# An antibody Fv against a PadR-type regulator from Chloroflexota

The target is a Chloroflexota transcription regulator with a PadR N-terminal domain, and the sequence shown may be just one domain of the protein.

Target: MPRHKRGWSIEGGHRREKRRTPLTVALVEPALLFLINKKERHGYALITALKELGITSIHPSVVYRTLRHMEALGWIDSEWDTENVQGPPRKVFKLSEQGKAAHQTWQEELAKAQKSIHILLEPASEK

The site centres on a loop running from Lys39 to His42 and the helices on either side, which carry Asn37, Lys38, Glu52 and Leu53. A more distant helical stretch contributes Gln107.

Starting Fv: VH: QVQLKESGPGLVAPSQSLSITCTVSGFSLTKYDVHWVRQPPGKGLEWLGVIWGSGSTNYNSALMSRLSINRDNSKSQVFLKLNSLQTDDTAIYYCARTYSELFFDLGYWGQGTLVTVSA VL: DIQMTQSPASLSASVGETVTITCRASENIYFSVAWYQHKQGKSPQLLVYNNNNLAEGVPSRFSGSGSGTQFSLKINSLQPEDFGSYYCQHDYNSPLTFGGGTKLEIK

In silico complex, binder last:
Amino acid sequence: MPRHKRGWSIEGGHRREKRRTPLTVALVEPALLFLINKKERHGYALITALKELGITSIHPSVVYRTLRHMEALGWIDSEWDTENVQGPPRKVFKLSEQGKAAHQTWQEELAKAQKSIHILLEPASEK
Amino acid sequence: QVQLKESGPGLVAPSQSLSITCTVSGFSLTKYDVHWVRQPPGKGLEWLGVIWGSGSTNYNSALMSRLSINRDNSKSQVFLKLNSLQTDDTAIYYCARTYSELFFDLGYWGQGTLVTVSA
Amino acid sequence: DIQMTQSPASLSASVGETVTITCRASENIYFSVAWYQHKQGKSPQLLVYNNNNLAEGVPSRFSGSGSGTQFSLKINSLQPEDFGSYYCQHDYNSPLTFGGGTKLEIK
């Protein structure tokens, strides 16, 4: 279950418009681009690999919604794995040329974020 | 304890097919990728291909018309087949596994098996 | 496919010296390079993954650096056991490719 709904608002409806979005949710899209760039993967393998990246507590629906969004943007392509003789057919996701460009853009944004996060995590100045 | 061990025919005649078995232990073939790498005598390492945990494969572009990789998950075995052998297919053949899912960090290697292609 | 051009092809150095081996990728692979040591009669050994991470058990005298299309493996204070061949490999995507190798000989 996504966590973007709790953390809520003690009093007014106006404060609800600024919902708390977990940092891990914001990392899902760039992580998926990274993983699919390495190799084509089906959705379950992507969810497993996200956990290895440390992106945990993400409901599978968030991952699949992000994949659908990325597909609609033309960043990834999907094909049914017709060679799978065990269980139902599975979608396999591949990175398009537009997706390679999106991956590059995200690498730049992540480098900026890394610098900002480093500053935020520096030891507090002495009192 | 992750282990991989190659078993091959040793000597094979040209134009025939090579079959090498990689027997693994300590991990599931459905969770980890297994790569094949060879080294011809006096030459460098050459990546041959991979079977992903999903069962999909990818091959060295120069060899893909002659090369196939299959597996038997219940026997913990991965199979390399190379058709239409030539003498320059003589090499030590290795199977290898990554440490992680994130990188192709090939940290676990078999001991290698020498295959000689000679009349 | 991404090509990895490695230099030099061979290198001679004395124990205690520092050497650098370089590798160029045919396209931007960011940090996606690994380095291997291969001694005759043994299996290849992973030294460095993802550009600058030492594999477990690898001495700190080894270091990787670079980005984009240019990468280096540096070996500080050479030891007799460092004699052998060294290979870069891109791990940006599949298919993977190795560099042509560098044979390191100790004088």
């Amino acid at each position: 279950m996504p966590r973007h709904k709790r953390g809520w608002s003690i009093e007014g409806g106006h404060r609800r418009e600024k919902r708390r979005t977990p940092l891990t949710v914001a990392l899902v899209e760039p992580a998926l681009l990274f993983l699919i760039n390495k190799k084509e993967r089906h959705g379950y393998a992507l969810i497993t690999a996200l956990k290895e990246l440390g992106i945990t507590s993400i409901h599978p629906s968030v991952v699949y919604r992000t994949l659908r969004h990325m597909e609609a943007l033309g960043w990834i392509d999907s094909e049914w794995d017709t060679e799978n003789v065990q269980g139902p057919p599975r979608k396999v996701f591949k990175l398009s040329e537009q997706g390679k460009a999106a991956h590059q853009t995200w690498q730049e944004e992540l480098a900026k974020a890394q610098k900002s996060i480093h500053i935020l995590l520096e030891p507090a100045s002495e009192k | 304890q992750v282990q991989l061990k190659e078993s091959g025919p040793g000597l094979v005649a040209p134009s025939q097919s090579l079959s090498i078995t990689c027997t693994v232990s300590g991990f599931s073939l459905t969770k980890y990728d297994v790569h094949w790498v060879r080294q011809p005598p006096g030459k460098g390492l050459e990546w041959l291909g991979v079977i992903w945990g999903s069962g999909s494969t990818n091959y060295n572009s120069a060899l893909m018309s002659r090369l196939s990789i299959n597996r038997d998950n219940s026997k913990s075995q991965v199979f390399l087949k190379l058709n239409s052998l030539q003498t320059d297919d003589t090499a030590i053949y290795y199977c290898a596994r990554t440490y992680s899912e994130l990188f192709f960090d090939l940290g676990y290697w078999g001991q290698g098996t020498l295959v000689t292609v000679s009349a | 496919d991404i090509q990895m051009t490695q230099s030099p092809a061979s290198l001679s150095a004395s124990v205690g010296e520092t050497v650098t081996i370089t590798c160029r990728a045919s396209e931007n692979i960011y940090f996606s390079v690994a380095w291997y040591q291969h001694k005759q009669g043994k299996s290849p050994q992973l030294l460095v993954y993802n550009n600058n991470n030492l594999a477990e058990g690898v001495p700190s005298r080894f270091s990787g650096s670079g980005s984009g299309t240019q990468f280096s493996l540096k070996i500080n204070s050479l030891q007799p056991e460092d004699f052998g061949s060294y290979y870069c490999q891109h791990d940006y995507n599949s298919p993977l490719t190795f560099g042509g190798g560098t044979k390191l000989e100790i004088k």

Binder residues are marked HC (heavy chain) or LC (light chain) and numbered sequentially along each chain, without an antibody numbering scheme. Unmarked residues belong to the target. All structures and shifts in binding described here are computed predictions, not measurements.

At the start, HC Asp33 and HC Glu101 form salt bridges with Lys39, and HC Trp52 and HC Phe104 pack against it. LC Asp91 pairs with Lys38, LC Tyr92 meets Asn37, and LC Tyr30 rests on Gln107. Each mutant is built on and compared with the parent, meaning the best design up to that point.

## CDR-H3, CDR-L3 and CDR-H2

With HC E101K, the binder is predicted to end up binding far worse. In the parent, HC Glu101 of CDR-H3 forms salt bridges with Lys39 and Arg41 and a backbone hydrogen bond with Glu52. The mutant has no reliable bound pose, plausibly because lysine brings a positive charge to a patch that is already positive.

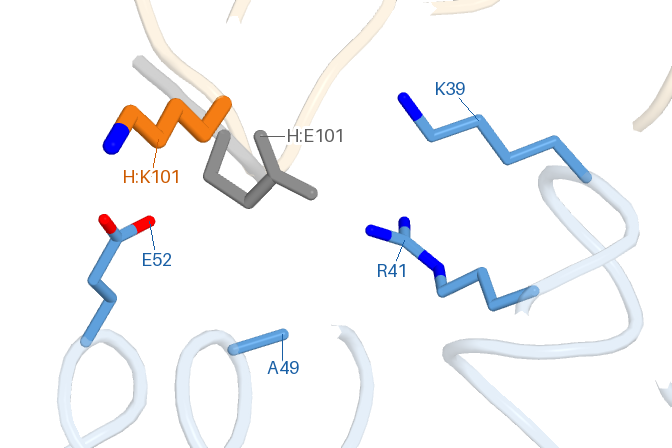
HC E101K near target Lys39, Arg41 and Glu52, with the old side chain in gray, the new one in orange and target residues in blue. Only one of the repeated predictions is pictured each time, with dashes for its possible hydrogen bonds; the text goes by what most predictions agree on, which may be fewer bonds.

The model's output for HC S100A + LC Y92P is severely impaired binding. HC Ser100 only grazes Glu52, whereas LC Tyr92 in CDR-L3 packs on Asn37 and makes a backbone hydrogen bond to it. No convincing complex emerges for the mutant. Proline removes both the aromatic ring and the backbone NH, making it the likelier cause, though the changes are not tested separately.

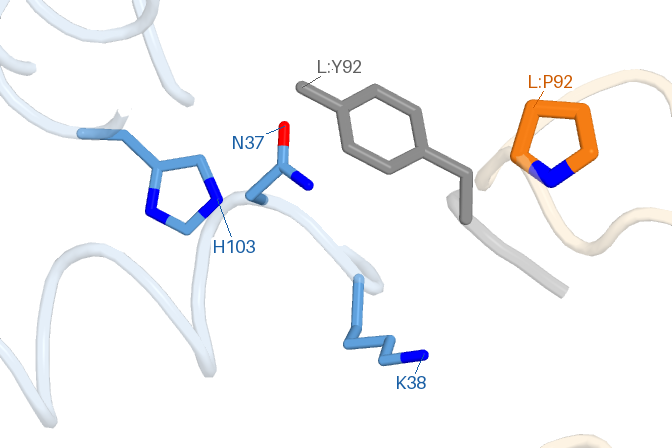
LC Y92P laid onto the parent's pose, with target Asn37, Lys38 and His103.

HC S54V + HC L102A takes predicted binding up relative to the parent. In CDR-H2, HC Ser54 hardly reaches His42, but valine packs against Glu40, Arg41, His42 and Val92. In CDR-H3, HC Leu102 lies on Glu52 and Leu53; alanine keeps Leu53, adds Ala49 and makes a backbone hydrogen bond to Glu52.

Elsewhere, framework HC Arg71 gains a salt bridge with Glu83, HC Glu101 packs on Ala45, and HC Phe103 meets Leu53. Valine may fill spare room while alanine lets its loop sit closer to the helix, but the credit cannot be divided. This mutant becomes the parent.

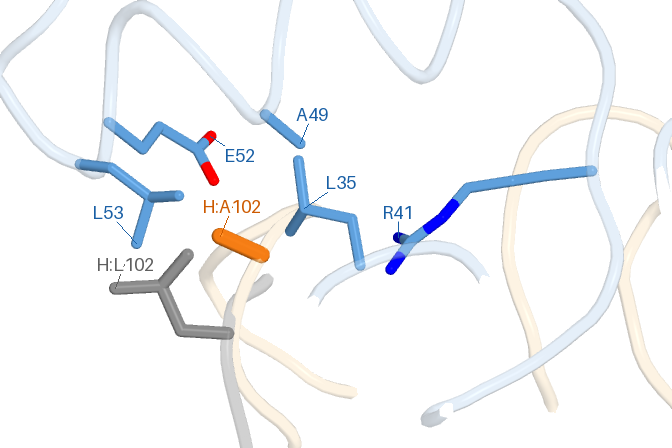
HC L102A beside target Ala49, Glu52 and Leu53.

## Around Lys38 and Lys39

The predicted affinity of HC D33R comes out far behind the parent's. HC Asp33, in CDR-H1, packs against Lys39 and forms a salt bridge with it. With arginine there, the model finds no dependable pose. A longer, positive side chain would be expected both to crowd the lysine and to repel it.

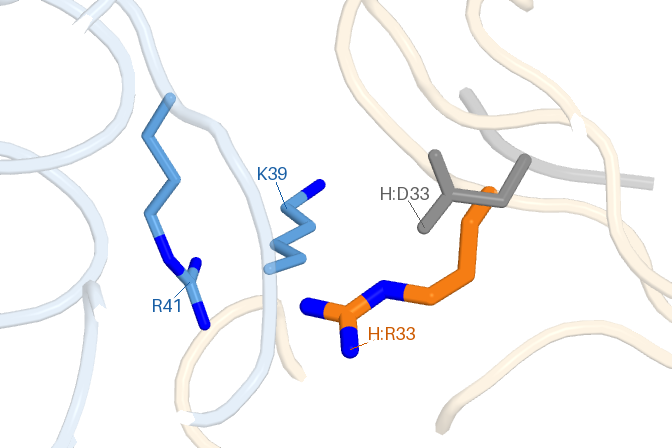
HC D33R with target Lys39 and Arg41.

HC F104L + LC Y92W is likely an improvement. Leucine at HC 104, in CDR-H3, packs on Lys38 and Lys39 just as phenylalanine does. LC Tyr92, which in the current parent packs on and hydrogen-bonds to His103, gives way to a tryptophan that spans His103 and Gln107 and makes a backbone hydrogen bond to Asn37. The broader ring may cover this helical surface better, although neither change is isolated.

LC Ser32 also gains a hydrogen bond to Lys38, and HC Ala102 a backbone hydrogen bond to Arg41. HC Glu101 loses its salt bridges and its packing on Ala45, so a design can advance without them. Both changes are carried forward.

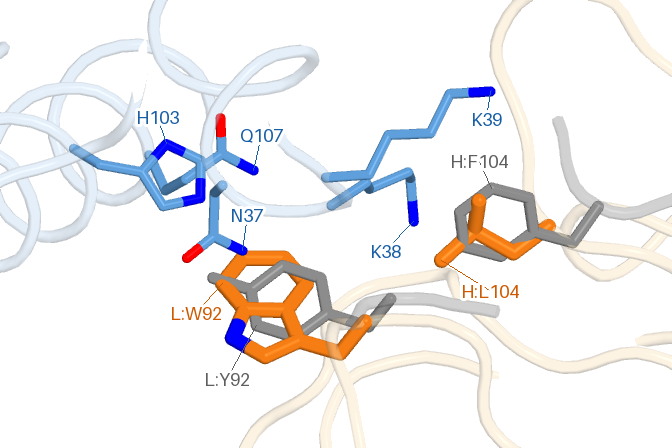
LC Y92W + HC F104L with target Asn37, Lys38, Lys39, His103 and Gln107.

As for HC D33P + HC S100A, the modelled binder ends up binding much worse, with no trustworthy pose. Proline cannot replace the salt bridge from HC Asp33 to Lys39 and may distort CDR-H1. HC Ser100 has only a marginal contact with Glu52 to lose, but alanine is again part of a pair, so its own effect is unknown.

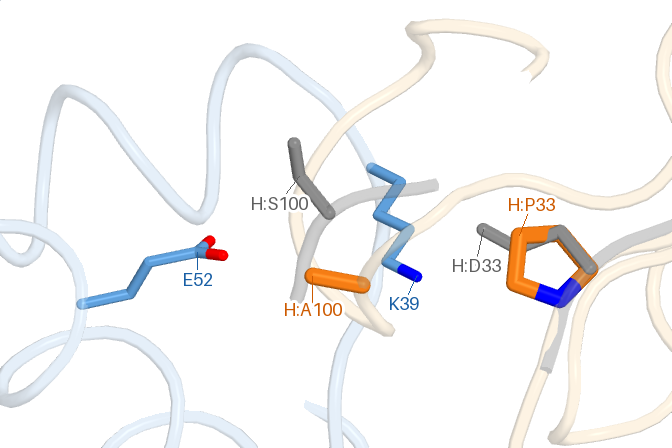
HC D33P + HC S100A laid onto the parent's pose, with target Lys39 and Glu52.

For LC D91Y, the model returns impaired binding. Tyrosine at this CDR-L3 position keeps the backbone hydrogen bond to Lys38 but gives up aspartate's salt bridge. Contacts also disappear between HC Ala102 and Arg41, HC Phe103 and Phe34, and LC Asn93 and Asn37. HC Glu101 recovers its salt bridges and HC Ser100 hydrogen-bonds to Glu52, yet these gains do not compensate, which suggests that Lys38 is best met by a negative charge.

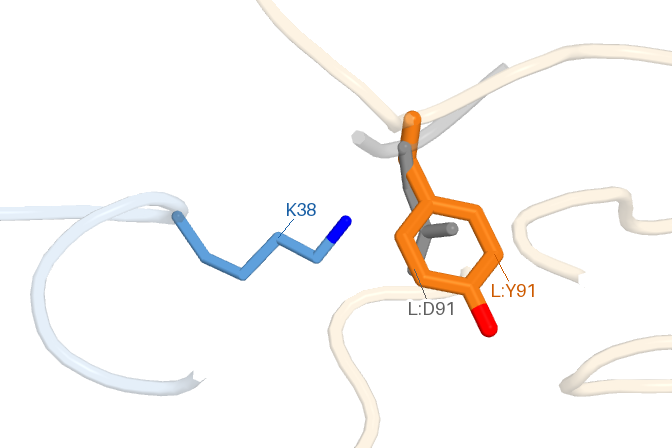
LC D91Y beside target Lys38.

## The heavy-chain loops from Glu40 to Glu83

HC S100H on the binder moves computed binding up from the parent. Where serine only brushes Glu52, histidine packs against it, and a polar ring is a reasonable neighbour for a glutamate. Next door, HC Glu101 regains its salt bridges with Lys39 and Arg41 and its packing on Ala45. HC Ala102 loses its backbone bond to Arg41 and HC Leu104 no longer touches Lys39, so the benefit may partly reflect a resettling of CDR-H3. Histidine is kept in the new parent.

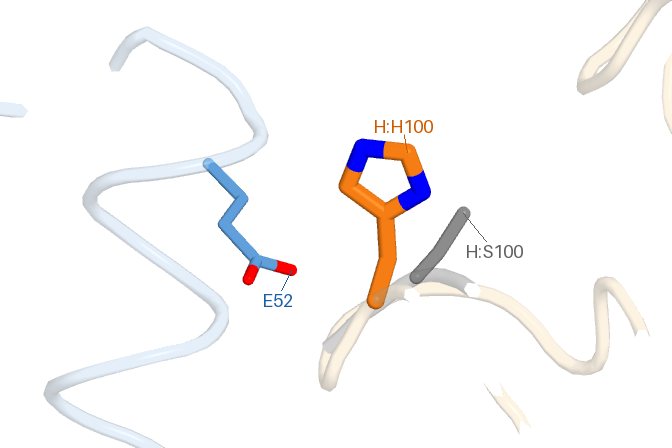
HC S100H beside target Glu52.

Set against this parent, the modelled affinity of HC D33F + LC Y30H falls a long way behind. Phenylalanine removes the acidic partner of Lys39, while histidine replaces the CDR-L1 tyrosine that packs on Gln107. The mutant has no well-defined pose. The other substitutions of HC Asp33 suggest that its loss could be enough, though the LC change may contribute.

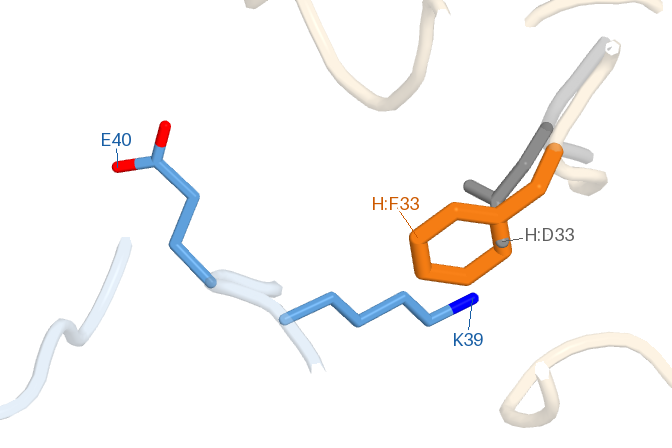
HC D33F laid onto the parent's pose, with target Lys39 and Glu40.

HC G55R + LC F31L is likely a wash. HC Gly55 in CDR-H2 scarcely touches Glu83, whereas arginine packs against it and forms a salt bridge. In CDR-L1, however, LC Phe31 packs on Gln114 and leucine finds no consistent contact. A gain and a loss may cancel, or both may matter little. Neither change is kept.

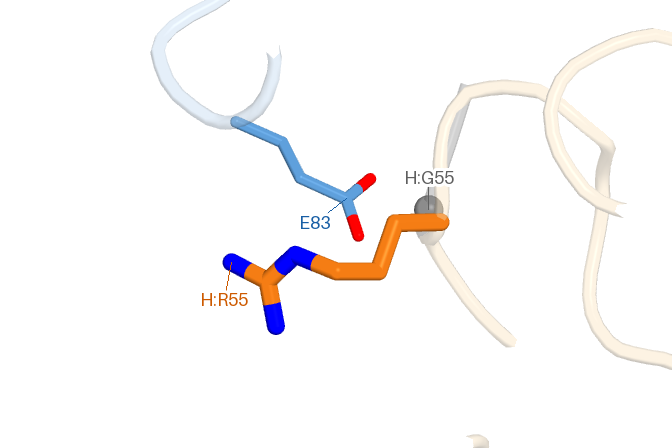
HC G55R beside target Glu83.

With HC D33W, the binder is expected to end up binding far worse. The packing and salt bridge between HC Asp33 and Lys39 give way to a complex the model cannot place with confidence. Since this change stands alone and adds no positive charge, repulsion cannot be the whole story at this position. It appears to need a small acidic side chain.

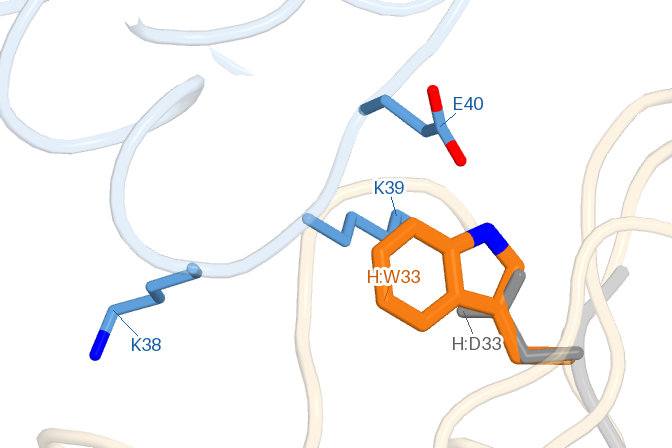
HC D33W laid onto the parent's pose, with target Lys38, Lys39 and Glu40.

The prediction for HC S56N is sharply impaired binding. HC Ser56 in CDR-H2 hydrogen-bonds to Glu40, and asparagine does the same. The contacts do not explain a drop this large, and serine stays.

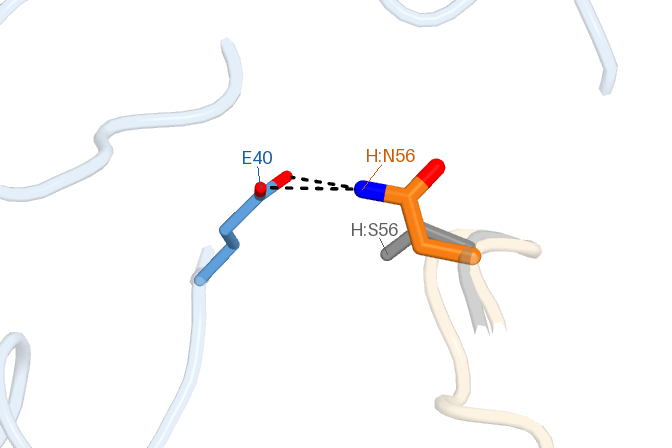
HC S56N beside target Glu40.

## The aromatic rim of the lysine pair

HC L104Y sends predicted binding far down from the parent. HC Leu104 packs on Lys38, while the tyrosine mutant has no credible bound arrangement. An aromatic ring alone is an unlikely explanation, because phenylalanine occupies this position in earlier parents. The added hydroxyl may not fit, or the interface may have less room after the intervening changes.

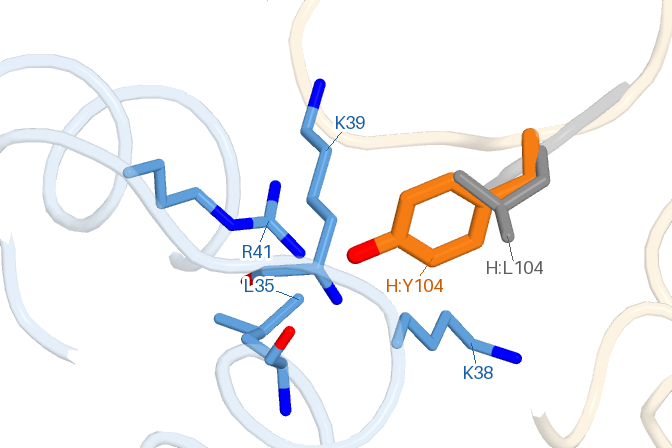
HC L104Y laid onto the parent's pose, with target Leu35, Lys38, Lys39 and Arg41.

The computed affinity of HC W52E + HC E101W trails the parent's by a wide margin, and no reliable pose is found. HC Trp52 in CDR-H2 packs on Lys39. HC Glu101 by now bridges Lys39 and Arg41, makes backbone hydrogen bonds with Arg41 and Glu52, and packs on Ala45, Thr48 and Ala49. Tryptophan is probably too bulky for that enclosed spot and lacks the charge, but the pair also strips the ring from Lys39, so either change could contribute.

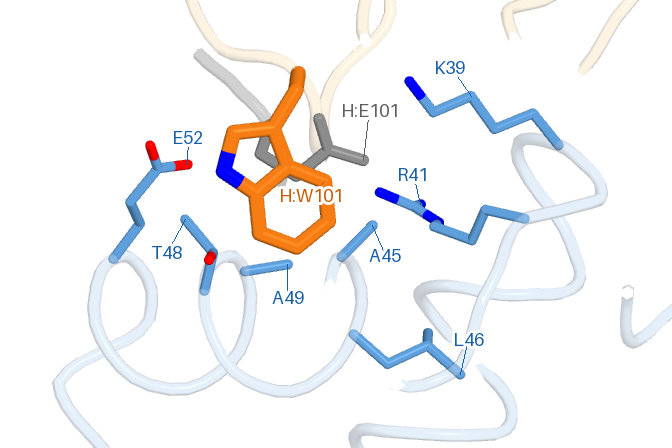
HC E101W laid onto the parent's pose, with target Lys39, Arg41, Ala45, Thr48, Ala49 and Glu52.

HC W52E + LC W92Q is likely a setback. Glutamate at HC 52 merely skims Lys39 and Glu40, forming no salt bridge in return for the lost packing. Glutamine at LC 92 gives up tryptophan's packing on His103 and Gln107 and its backbone bond to Asn37, and only grazes Asn37 and Lys38. LC Asn93 picks up packing on Lys38, but the lost aromatic surface seems to outweigh it. The milder drop here hints that HC E101W adds to the damage in the previous mutant.

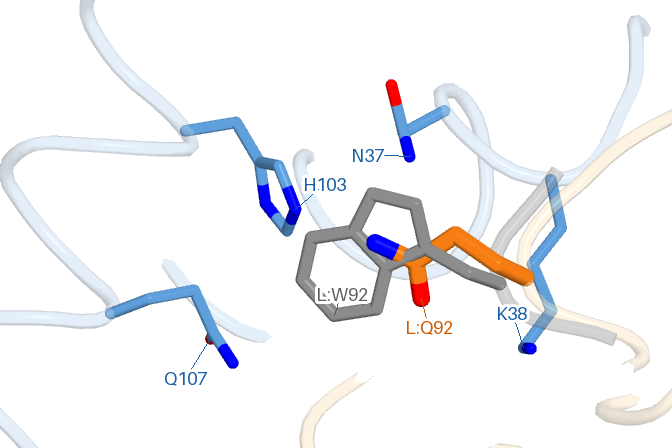
LC W92Q with target Asn37, Lys38, His103 and Gln107.

As for LC Y30H + LC S32R, the binder ends up binding much worse in the model. Histidine still packs on Gln107, as LC Tyr30 does. Arginine loses the hydrogen bond from LC Ser32 to Lys38 and lies against Phe34 instead. A long positive side chain near Lys38 is the more plausible culprit, but neither CDR-L1 change is tested alone.

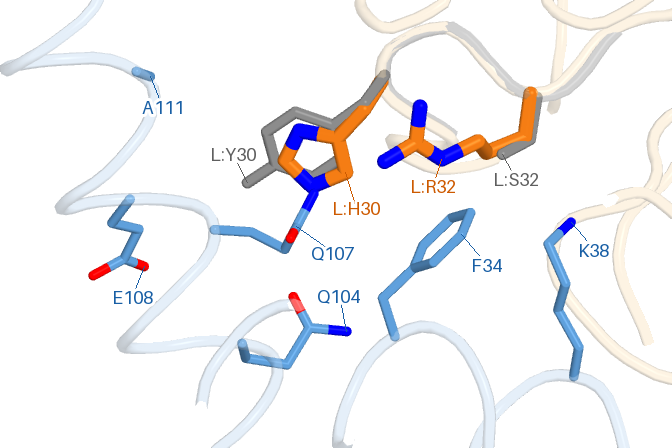
LC S32R + LC Y30H with target Phe34, Lys38 and Gln107.

## The whole interface

The best design carries HC S54V + HC S100H + HC L102A + HC F104L + LC Y92W. It is predicted to bind far better than the starting Fv, and its interface is modelled with confidence.

Final Fv: VH: QVQLKESGPGLVAPSQSLSITCTVSGFSLTKYDVHWVRQPPGKGLEWLGVIWGVGSTNYNSALMSRLSINRDNSKSQVFLKLNSLQTDDTAIYYCARTYHEAFLDLGYWGQGTLVTVSA VL: DIQMTQSPASLSASVGETVTITCRASENIYFSVAWYQHKQGKSPQLLVYNNNNLAEGVPSRFSGSGSGTQFSLKINSLQPEDFGSYYCQHDWNSPLTFGGGTKLEIK

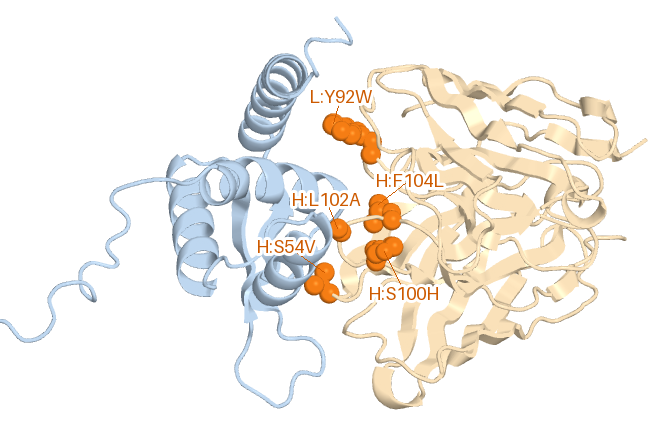
The whole final complex, with the target in pale blue, the binder in pale orange and side chains that differ from the start as orange spheres.

The predictions favor acidic partners for the target's basic cluster: HC Asp33 for Lys39, LC Asp91 for Lys38, and HC Glu101 for Lys39 and Arg41. HC 33 tolerates none of the replacements tried. The HC Glu101 salt bridges come and go between models, but both mutants that replace this residue fare badly.

Around those charges, the models favor close packing. Histidine suits HC 100 against Glu52. On the evidence of paired changes, valine suits HC 54 against the Glu40 to His42 loop, alanine HC 102 against Ala49 and Leu53, and leucine HC 104 against Lys38. The same kind of evidence supports tryptophan at HC 52 on Lys39 and at LC 92 across His103 and Gln107. Serine is the safest choice at HC 56, facing Glu40, and probably at LC 32, facing Lys38.

The predictions argue against positive charge near Lys38, Lys39 and Arg41, bulky rings in place of the acidic residues, and tyrosine at HC 104. Proline at HC 33 or LC 92 is also suspect. An added salt bridge to Glu83 brings no predicted net gain in the one pairing tried.